# Tuning an antibody Fv against a tail assembly chaperone

Our target was a tail assembly chaperone: MTSKNTPAAAEALGEIIPFAFEGKDFAVAPSSEWSFDAIEAYEEGRVLAFLREILDETSFKTLRAMKPKASVLGEFVGALQKAAGIAGN

Our starting Fv, numbered sequentially along each chain, was: VH: QVQLVQSGAEVKKPGSSVKVSCKASGYTGYLPPQSWVRQAPGQGLEYLGYIFPILDSQNYNDKFKGRVTITADKSTSTAYMELSSLRSEDTAVYYCARDEDLSFKLNFEVWGQGTMVTVSS VL: DVVMTQSPLSLPVTLGQPASISCRSSQSLVDQLAYTVLYWFQQRPGQSPRRLIYKASNRDSGVPDRFSGSGSGTDFTLKISRVEAEDVGVYYCMQSIQKTVTFGQGTKLEIK

Modelled complex:
Amino acid sequence: MTSKNTPAAAEALGEIIPFAFEGKDFAVAPSSEWSFDAIEAYEEGRVLAFLREILDETSFKTLRAMKPKASVLGEFVGALQKAAGIAGN
Amino acid sequence: QVQLVQSGAEVKKPGSSVKVSCKASGYTGYLPPQSWVRQAPGQGLEYLGYIFPILDSQNYNDKFKGRVTITADKSTSTAYMELSSLRSEDTAVYYCARDEDLSFKLNFEVWGQGTMVTVSS
Amino acid sequence: DVVMTQSPLSLPVTLGQPASISCRSSQSLVDQLAYTVLYWFQQRPGQSPRRLIYKASNRDSGVPDRFSGSGSGTDFTLKISRVEAEDVGVYYCMQSIQKTVTFGQGTKLEIK
């Protein structure tokens, strides 16, 4: 509900992880909560199917309303990765 | 940070099989794909395949399909590569490699130390 | 399979001078997210490969800023602005646009 949880605290509690992109608020499930279907979509390179599985409904609708070009969608995935703590470096 | 530690060097006869292990240490929050690459002495790098452990899904380079089997033990964070029907040209250092970012494409961010496999008659 | 062609294959360089390595792919390496899935690796003598550059132009953490990657589409370059003794080794480009990954032949950098 609130955007005050840090990503580390949300991951430890199994709670949603808030992040911002292009001035809009989003929420993503911590990686420990990703479904088999999400991981399968990721492995198959099905980007939108993956995002639908791991974003909350409001966040996915917000993304859809932005009608992002491929490059903007790539930047969004980067922001999500950083928020969820999945960056290697 | 993730480290990949591989099993020790092996000497094998033609026609036999070898199984190399690759243990990941460090926590990542999810189980990224683990890949295998080899390098014959004085030669370049050659991709063998990967496993995506949660899915138990593999992809193999067609050159090695039928001879290579990649498996994983999720409880020990260990991947295995088995190469059968060994020939002298299979003499190489075998590396495991792992992706650590969310990129939808293999990126080989982290590498194991390598395992020398020598096939001699 | 995507063919990756490096040049030169052997690169003797005087300490402190620049070095440039070319890599060309047989097809575009731009993916569905507009990322260029081209990577550069360094292999020092007796060591495992180490990733230097990801997605064509991004340096990995801990990689000196004298290394830079550039290019797009099918034509890519790794540059070392001032070669140091520790830069001796073999450099590989790699593509992963398809599940079957392929590498360039490697460029052996030596101090002359």

Nobody measured binding here; every structure and outcome was a computer prediction.

## Mutant 1

We began with heavy-chain L55R and S57T plus light-chain A34G and K99L. Leu55 had rested against target Phe36, Ile39, Glu40 and Glu43, and Ala34 against Ala70 and Ser71. Ser57 had grazed target Glu43, and Lys99 had formed a salt bridge with it.

On this prediction, the combination would make binding weaker, so the starting design remained our reference, the best so far. The mutant could not be placed reliably, leaving the cause open.

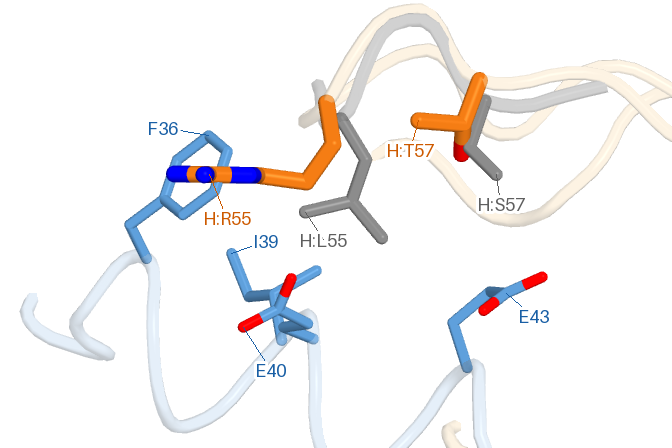
Heavy-chain L55R and S57T overlaid on the reference pose, with old side chains gray, new ones orange, and target Phe36, Ile39, Glu40 and Glu43 blue. Throughout, dashed lines are the polar contacts of just the one model drawn; a bond that most other predictions lack is treated as absent in the text.

## Mutant 2

Heavy-chain D101P replaced a CDR-H3 aspartate whose backbone had hydrogen-bonded to target Tyr42. Following this substitution, predicted binding was essentially unaltered, and the reference stayed. Proline lost the bond but leaned on target Ile86, perhaps an even trade of polar for nonpolar contact.

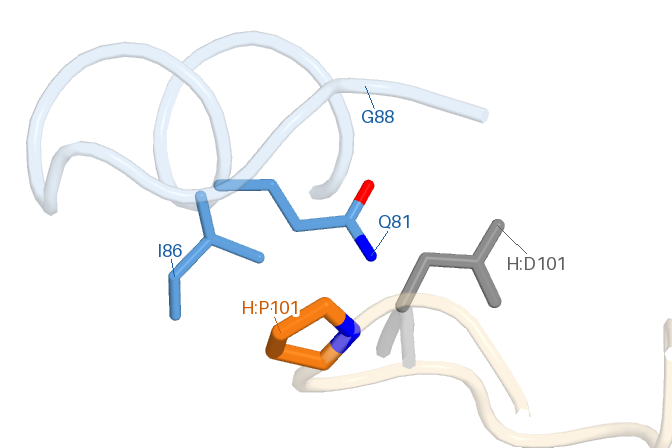
Heavy-chain D101P beside target Gln81, Ile86 and Gly88.

## Mutant 3

Heavy-chain D101P came back alongside P33R, Q34I and D56G in the same chain. Of the old residues, only Asp101 had made a steady contact, with target Tyr42.

All told, this mutant was predicted to bind more strongly, and it became the reference. Arg33 formed a salt bridge with target Glu43, and Pro101 again met Ile86. Ile34 and Gly56 made no lasting contact, while heavy-chain Leu55 left target Glu40. Since D101P alone had been neutral, the charge pair was a plausible contributor, though not an isolated one.

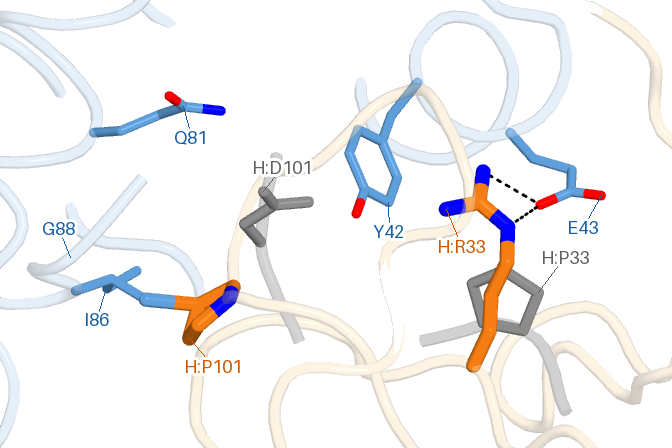
Heavy-chain D101P and P33R with target Tyr42, Glu43, Gln81 and Ile86.

## Mutant 4

Next came heavy-chain R33P, L102F, F104S and L106I. Arg33 had paired with target Glu43. Leu102 had touched target Trp34 and Ile86, its backbone bonding to Gln81, and Phe104 had covered Tyr42, Gly45, Val47 and Phe50. Leu106 had no steady partner.

On this prediction, these substitutions would make binding far weaker. No dependable pose emerged. Losing both a salt bridge and an aromatic contact seemed a likely cause, but the effects could not be separated.

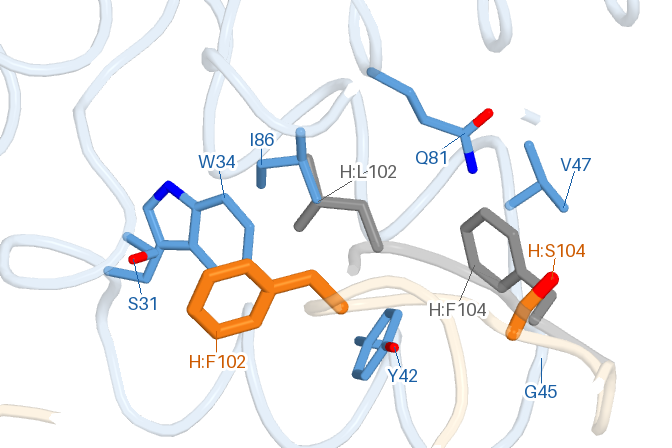
Heavy-chain L102F and F104S overlaid on the reference pose, near target Trp34, Tyr42, Val47 and Ile86.

## Mutant 5

What about heavy-chain F104L alone? The phenylalanine had lain across target Tyr42, Gly45, Val47 and Phe50. Following the substitution, modelled binding was greatly reduced, and the pose became uncertain. Leucine is hydrophobic too, so this patch probably needed the ring's size and flat shape as well.

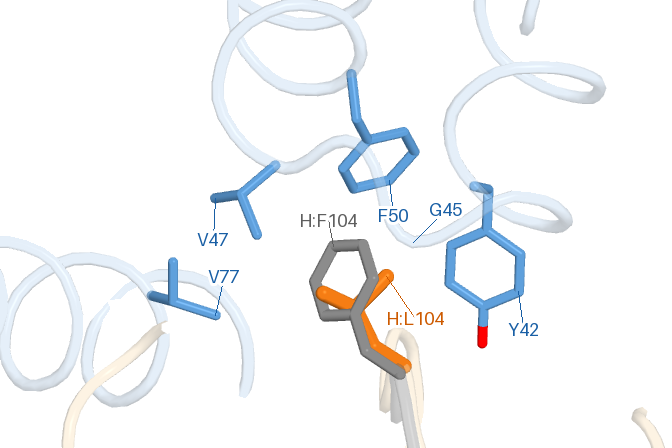
Heavy-chain F104L among target Tyr42, Gly45, Val47, Phe50 and Val77.

## Mutant 6

Here heavy-chain Y30D and R33Y joined light-chain A34V and Y35L. The old residues had contacted target Ile86, Glu43, Ser71 and Gly74, respectively.

Overall, the mutant was computed to bind far more weakly. Asp30 only brushed target Ser31, Tyr33 traded the salt bridge for contact with Tyr42, Val34 reached Ala70 and Ser71, and Leu35 held nothing. Other contacts shifted too, with heavy-chain Ser57 replacing Tyr50 in bonding to target Glu43. The lost polar interactions may have outweighed the added packing.

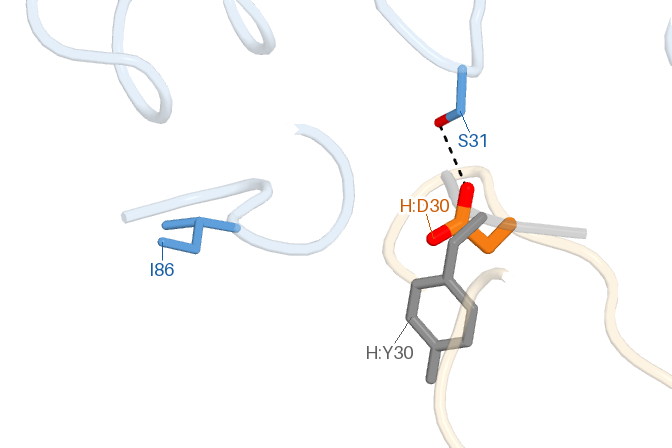
Heavy-chain Y30D with target Ser31 and Ile86.

## Mutant 7

Heavy-chain L55D changed the CDR-H2 leucine lying against target Phe36, Ile39 and Glu43. On this prediction, it would make binding weaker. Of those partners, aspartate kept only Ile39, which heavy-chain Phe52 no longer touched, and gains elsewhere did not compensate. A short, negative side chain presumably suited neither the hydrophobic surface nor the nearby glutamates.

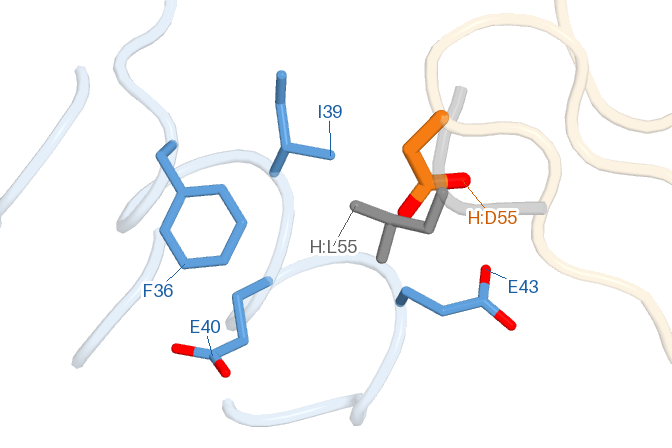
Heavy-chain L55D beside target Phe36, Ile39, Glu40 and Glu43.

## Mutant 8

Then came heavy-chain F52R, E100D, L102F and F104Y. Phe52 had covered target Ile39, Tyr42 and Glu43, and Glu100 had hydrogen-bonded to Asn89. Leu102 and Phe104 had occupied the patches around target Trp34 and Phe50.

Following these substitutions, predicted binding was sharply reduced, with no trustworthy pose to inspect. Burying a charge or crowding CDR-H3 could have been responsible, but no single change could be blamed.

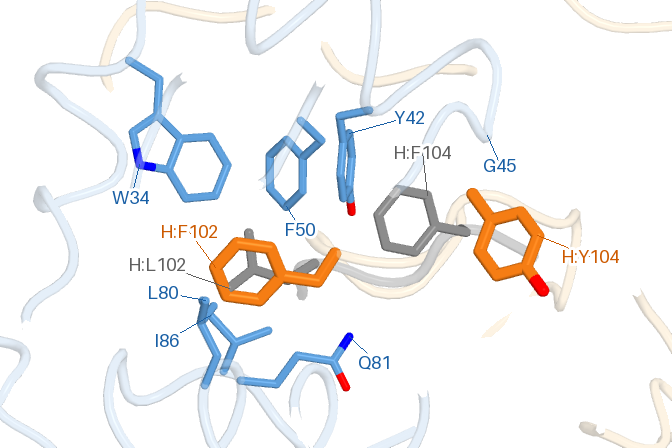
Heavy-chain L102F and F104Y among target Trp34, Tyr42, Phe50 and Gln81.

## Mutant 9

Heavy-chain R33N changed only the arginine paired with target Glu43. All told, this mutant was expected to bind more weakly. Asparagine found no steady partner, and light-chain Leu33 lost target Val77, although the CDR-H3 backbone gained bonds to Tyr42 and Gln81. Arginine's reach and positive charge apparently mattered in this reference.

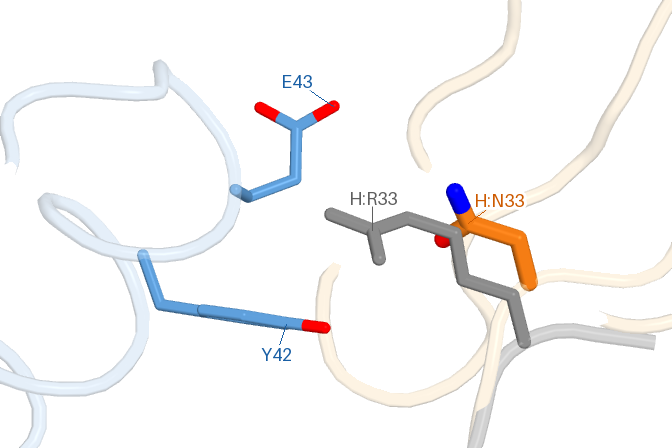
Heavy-chain R33N with target Tyr42 and Glu43.

## Mutant 10

This mutant combined heavy-chain G29K, S57Y and P101S with light-chain Y54R. The Gly29 backbone had bonded to target Ser31, Ser57 had skimmed Glu43, and Pro101 had touched Ile86. Tyr54, a framework residue, had rested on target Gly88 and Asn89, bonding to the glycine's backbone.

On this prediction, the set would make binding much weaker. The complex was too uncertain for its contacts to tell us why.

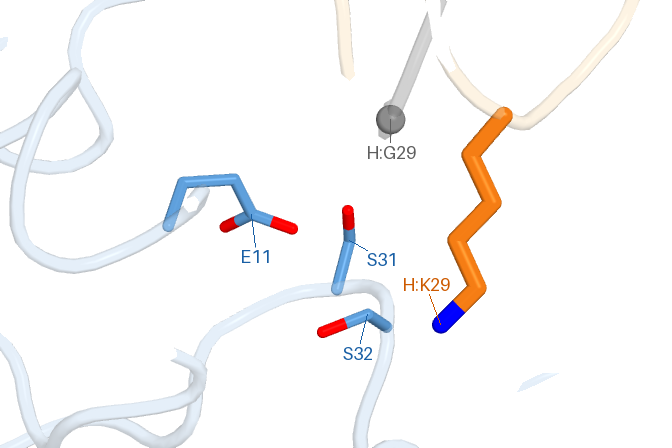
Heavy-chain G29K overlaid on the reference pose, near target Glu11, Ser31 and Ser32.

## Mutant 11

Heavy-chain S57T added a methyl group to a serine that only just reached target Glu43. Following this substitution, predicted binding was enhanced, giving us a new reference. Threonine touched Glu43 just as lightly, so the contacts did not explain the gain; its branched side chain may have steadied the loop. The same substitution had appeared in mutant 1, a reminder that a combination can conceal a useful change.

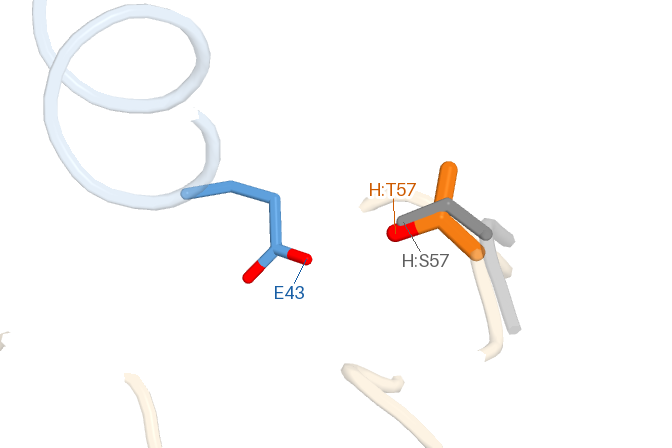
Heavy-chain S57T beside target Glu43.

## Mutant 12

Next were heavy-chain Y30K, R33P and L102F with light-chain Y35N. Tyr30 had brushed target Ser31, Trp34 and Ala84. Arg33 had engaged target Tyr42 and Glu43, Leu102 had met Trp34 and Gln81, and Tyr35 had bonded to Gly74.

Taken together, these gave a mutant predicted to bind far more weakly. Phe102 spread across target Ser31, Trp34, Tyr42 and Ile86, but Lys30, Pro33 and Asn35 made no steady contact. Target Glu43 gained a bond from heavy-chain Thr57 yet lost its salt bridge with light-chain Lys99. The gains apparently could not cover losses across both chains.

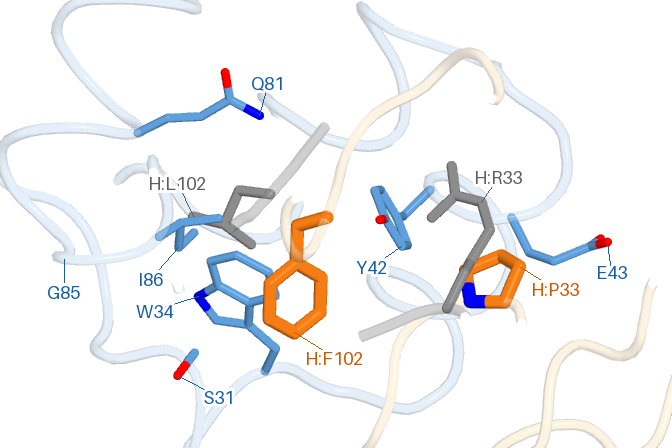
Heavy-chain L102F and R33P with target Ser31, Trp34, Tyr42, Glu43 and Ile86.

## Mutant 13

Light-chain Y35N then appeared by itself. The tyrosine had lain against target Gly74 and hydrogen-bonded to its backbone. On this prediction, the substitution would make binding weaker. Asparagine lost that contact, and the salt bridge from light-chain Lys99 to target Glu43 vanished again. Although able to form hydrogen bonds, asparagine was probably too short to reach the helix.

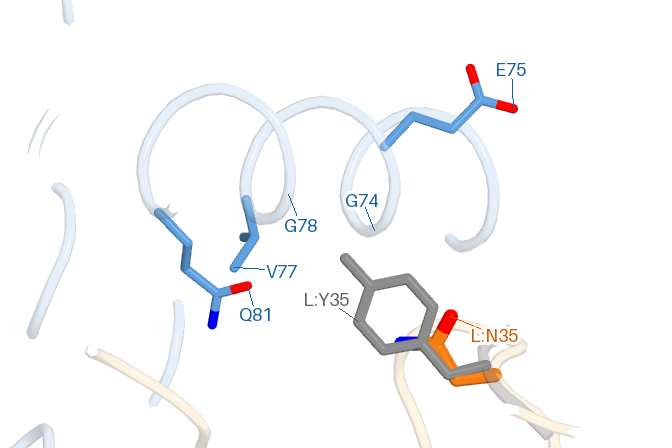
Light-chain Y35N near target Gly74, Val77, Gly78 and Gln81.

## Mutant 14

Light-chain V37L enlarged a CDR-L1 residue with no steady target contact. Following the change, computed binding was reduced. Leucine made no lasting contact either, but heavy-chain Arg33 lost its hydrogen bond to target Tyr42. The extra bulk may have acted indirectly, by nudging neighboring loops.

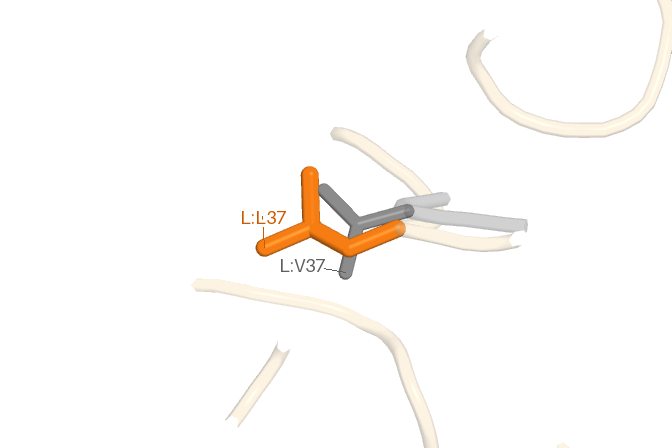
Light-chain V37L, with no target residue close enough to draw.

## Mutant 15

With light-chain Y35R, we returned to the tyrosine that rested on target Gly74 and bonded to its backbone. All told, this mutant was predicted to bind much more weakly, and it could not be positioned with confidence. Arginine offered length and hydrogen bonding, so the missing ingredient may have been a flat ring over the backbone that glycine leaves exposed.

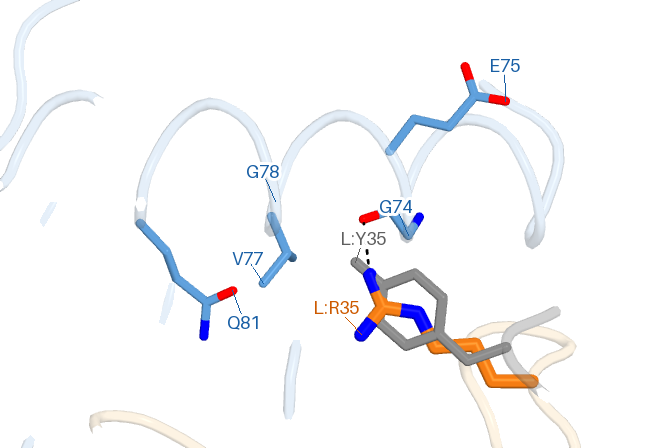
Light-chain Y35R near target Gly74, Glu75, Val77 and Gly78.

## Mutant 16

Heavy-chain F52W enlarged the ring sitting against target Ile39, Tyr42 and Glu43. On this prediction, it would make binding stronger, and the mutant became the reference.

Tryptophan left Ile39, kept Tyr42 and Glu43, and hydrogen-bonded to the Glu43 backbone, presumably through the ring NH that phenylalanine lacks. The neighbors also changed roles: heavy-chain Arg33 lost its contacts with target Tyr42 and Glu43, while heavy-chain Tyr30 engaged both and added a backbone bond to Ser31. The gain could have come from the new bond, that rearrangement, or both.

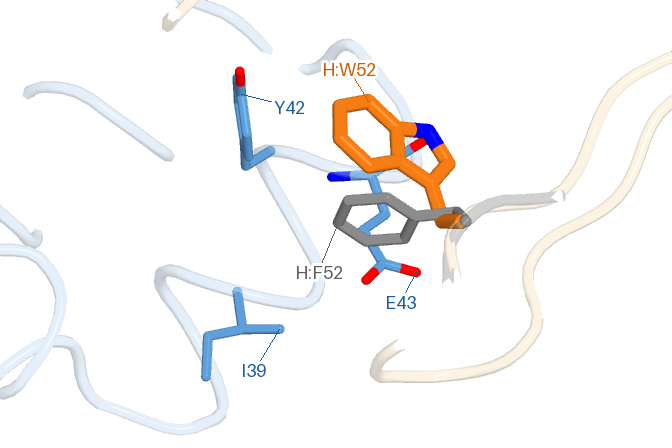
Heavy-chain F52W beside target Ile39, Tyr42 and Glu43.

## Mutant 17

Heavy-chain L55M replaced a leucine that now touched target Ile39, Glu40 and Glu43, its backbone bonding to Glu43. Following this substitution, predicted binding was greatly reduced. Methionine kept Ile39 and Glu43 and reached Phe36, but lost Glu40 and the backbone bond. Heavy-chain Thr57 also stopped packing against target Glu43. Leucine's branched shape may have seated the loop in a way flexible methionine could not.

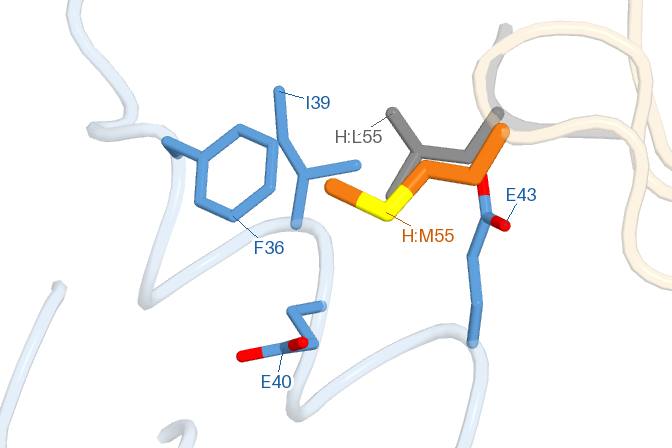
Heavy-chain L55M with target Phe36, Ile39, Glu40 and Glu43.

## Mutant 18

Heavy-chain Y30I changed a tyrosine nestled against target Trp34, Ile39 and Tyr42, with hydrogen bonds to Glu43 and, through its backbone, Ser31.

On balance, the mutant was predicted to bind more weakly. Isoleucine stayed with Ser31 and Trp34 but lost the rest. Heavy-chain Ile54 picked up target Ile39, while Trp52 lost its bond to Glu43. Tyrosine's reach and hydroxyl probably both counted.

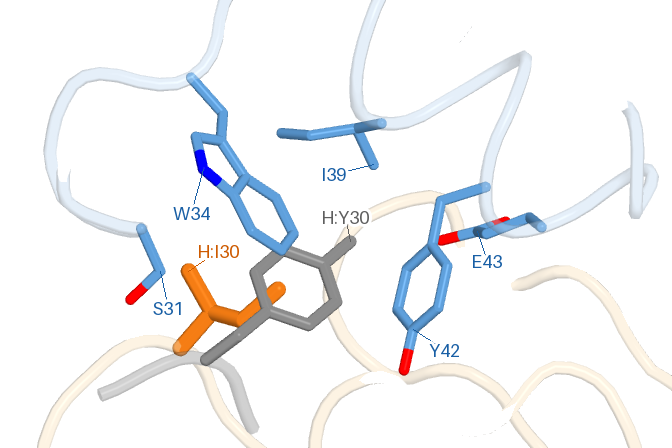
Heavy-chain Y30I among target Ser31, Trp34, Ile39, Tyr42 and Glu43.

## What the target wanted

Mutant 16 was the best overall, with a confidently modelled interface and far stronger predicted binding than the start. It carried heavy-chain P33R, Q34I, F52W, D56G, S57T and D101P: VH: QVQLVQSGAEVKKPGSSVKVSCKASGYTGYLPRISWVRQAPGQGLEYLGYIWPILGTQNYNDKFKGRVTITADKSTSTAYMELSSLRSEDTAVYYCARDEPLSFKLNFEVWGQGTMVTVSS VL: DVVMTQSPLSLPVTLGQPASISCRSSQSLVDQLAYTVLYWFQQRPGQSPRRLIYKASNRDSGVPDRFSGSGSGTDFTLKISRVEAEDVGVYYCMQSIQKTVTFGQGTKLEIK

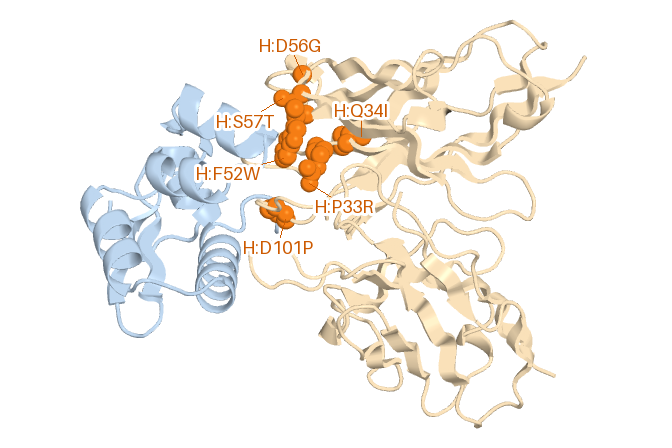
The whole final complex, with the target pale blue, the binder pale orange and side chains that differ from the start as orange spheres.

So what did the predictions favor? Around target Tyr42 and Glu43, they favored aromatic side chains that could also hydrogen-bond, namely heavy-chain Tyr30 and Trp52, with branched Leu55 and Thr57 alongside. Heavy-chain Arg33 appeared useful earlier, but its salt bridge was absent from the final interface.

In CDR-H3, they favored Phe104 over target Tyr42, Gly45, Val47 and Phe50. Heavy-chain Leu102 added hydrophobic contact with target Trp34 and Phe50, plus backbone bonds to Tyr42 and Gln81. Phenylalanine there appeared only in losing combinations, so its own effect remained unknown. In the light chain, they favored Tyr35 bonding to the backbone of target Gly74 and Gly78, with Leu33 lying along the same helix.

They argued against an acid at heavy-chain position 55, and against removing the rings at heavy-chain 30 and 104 or light-chain 35. Even conservative swaps, heavy-chain F104L and L55M and light-chain V37L, lowered predicted binding, suggesting that this target needed the shape matched as well as the hydrophobicity.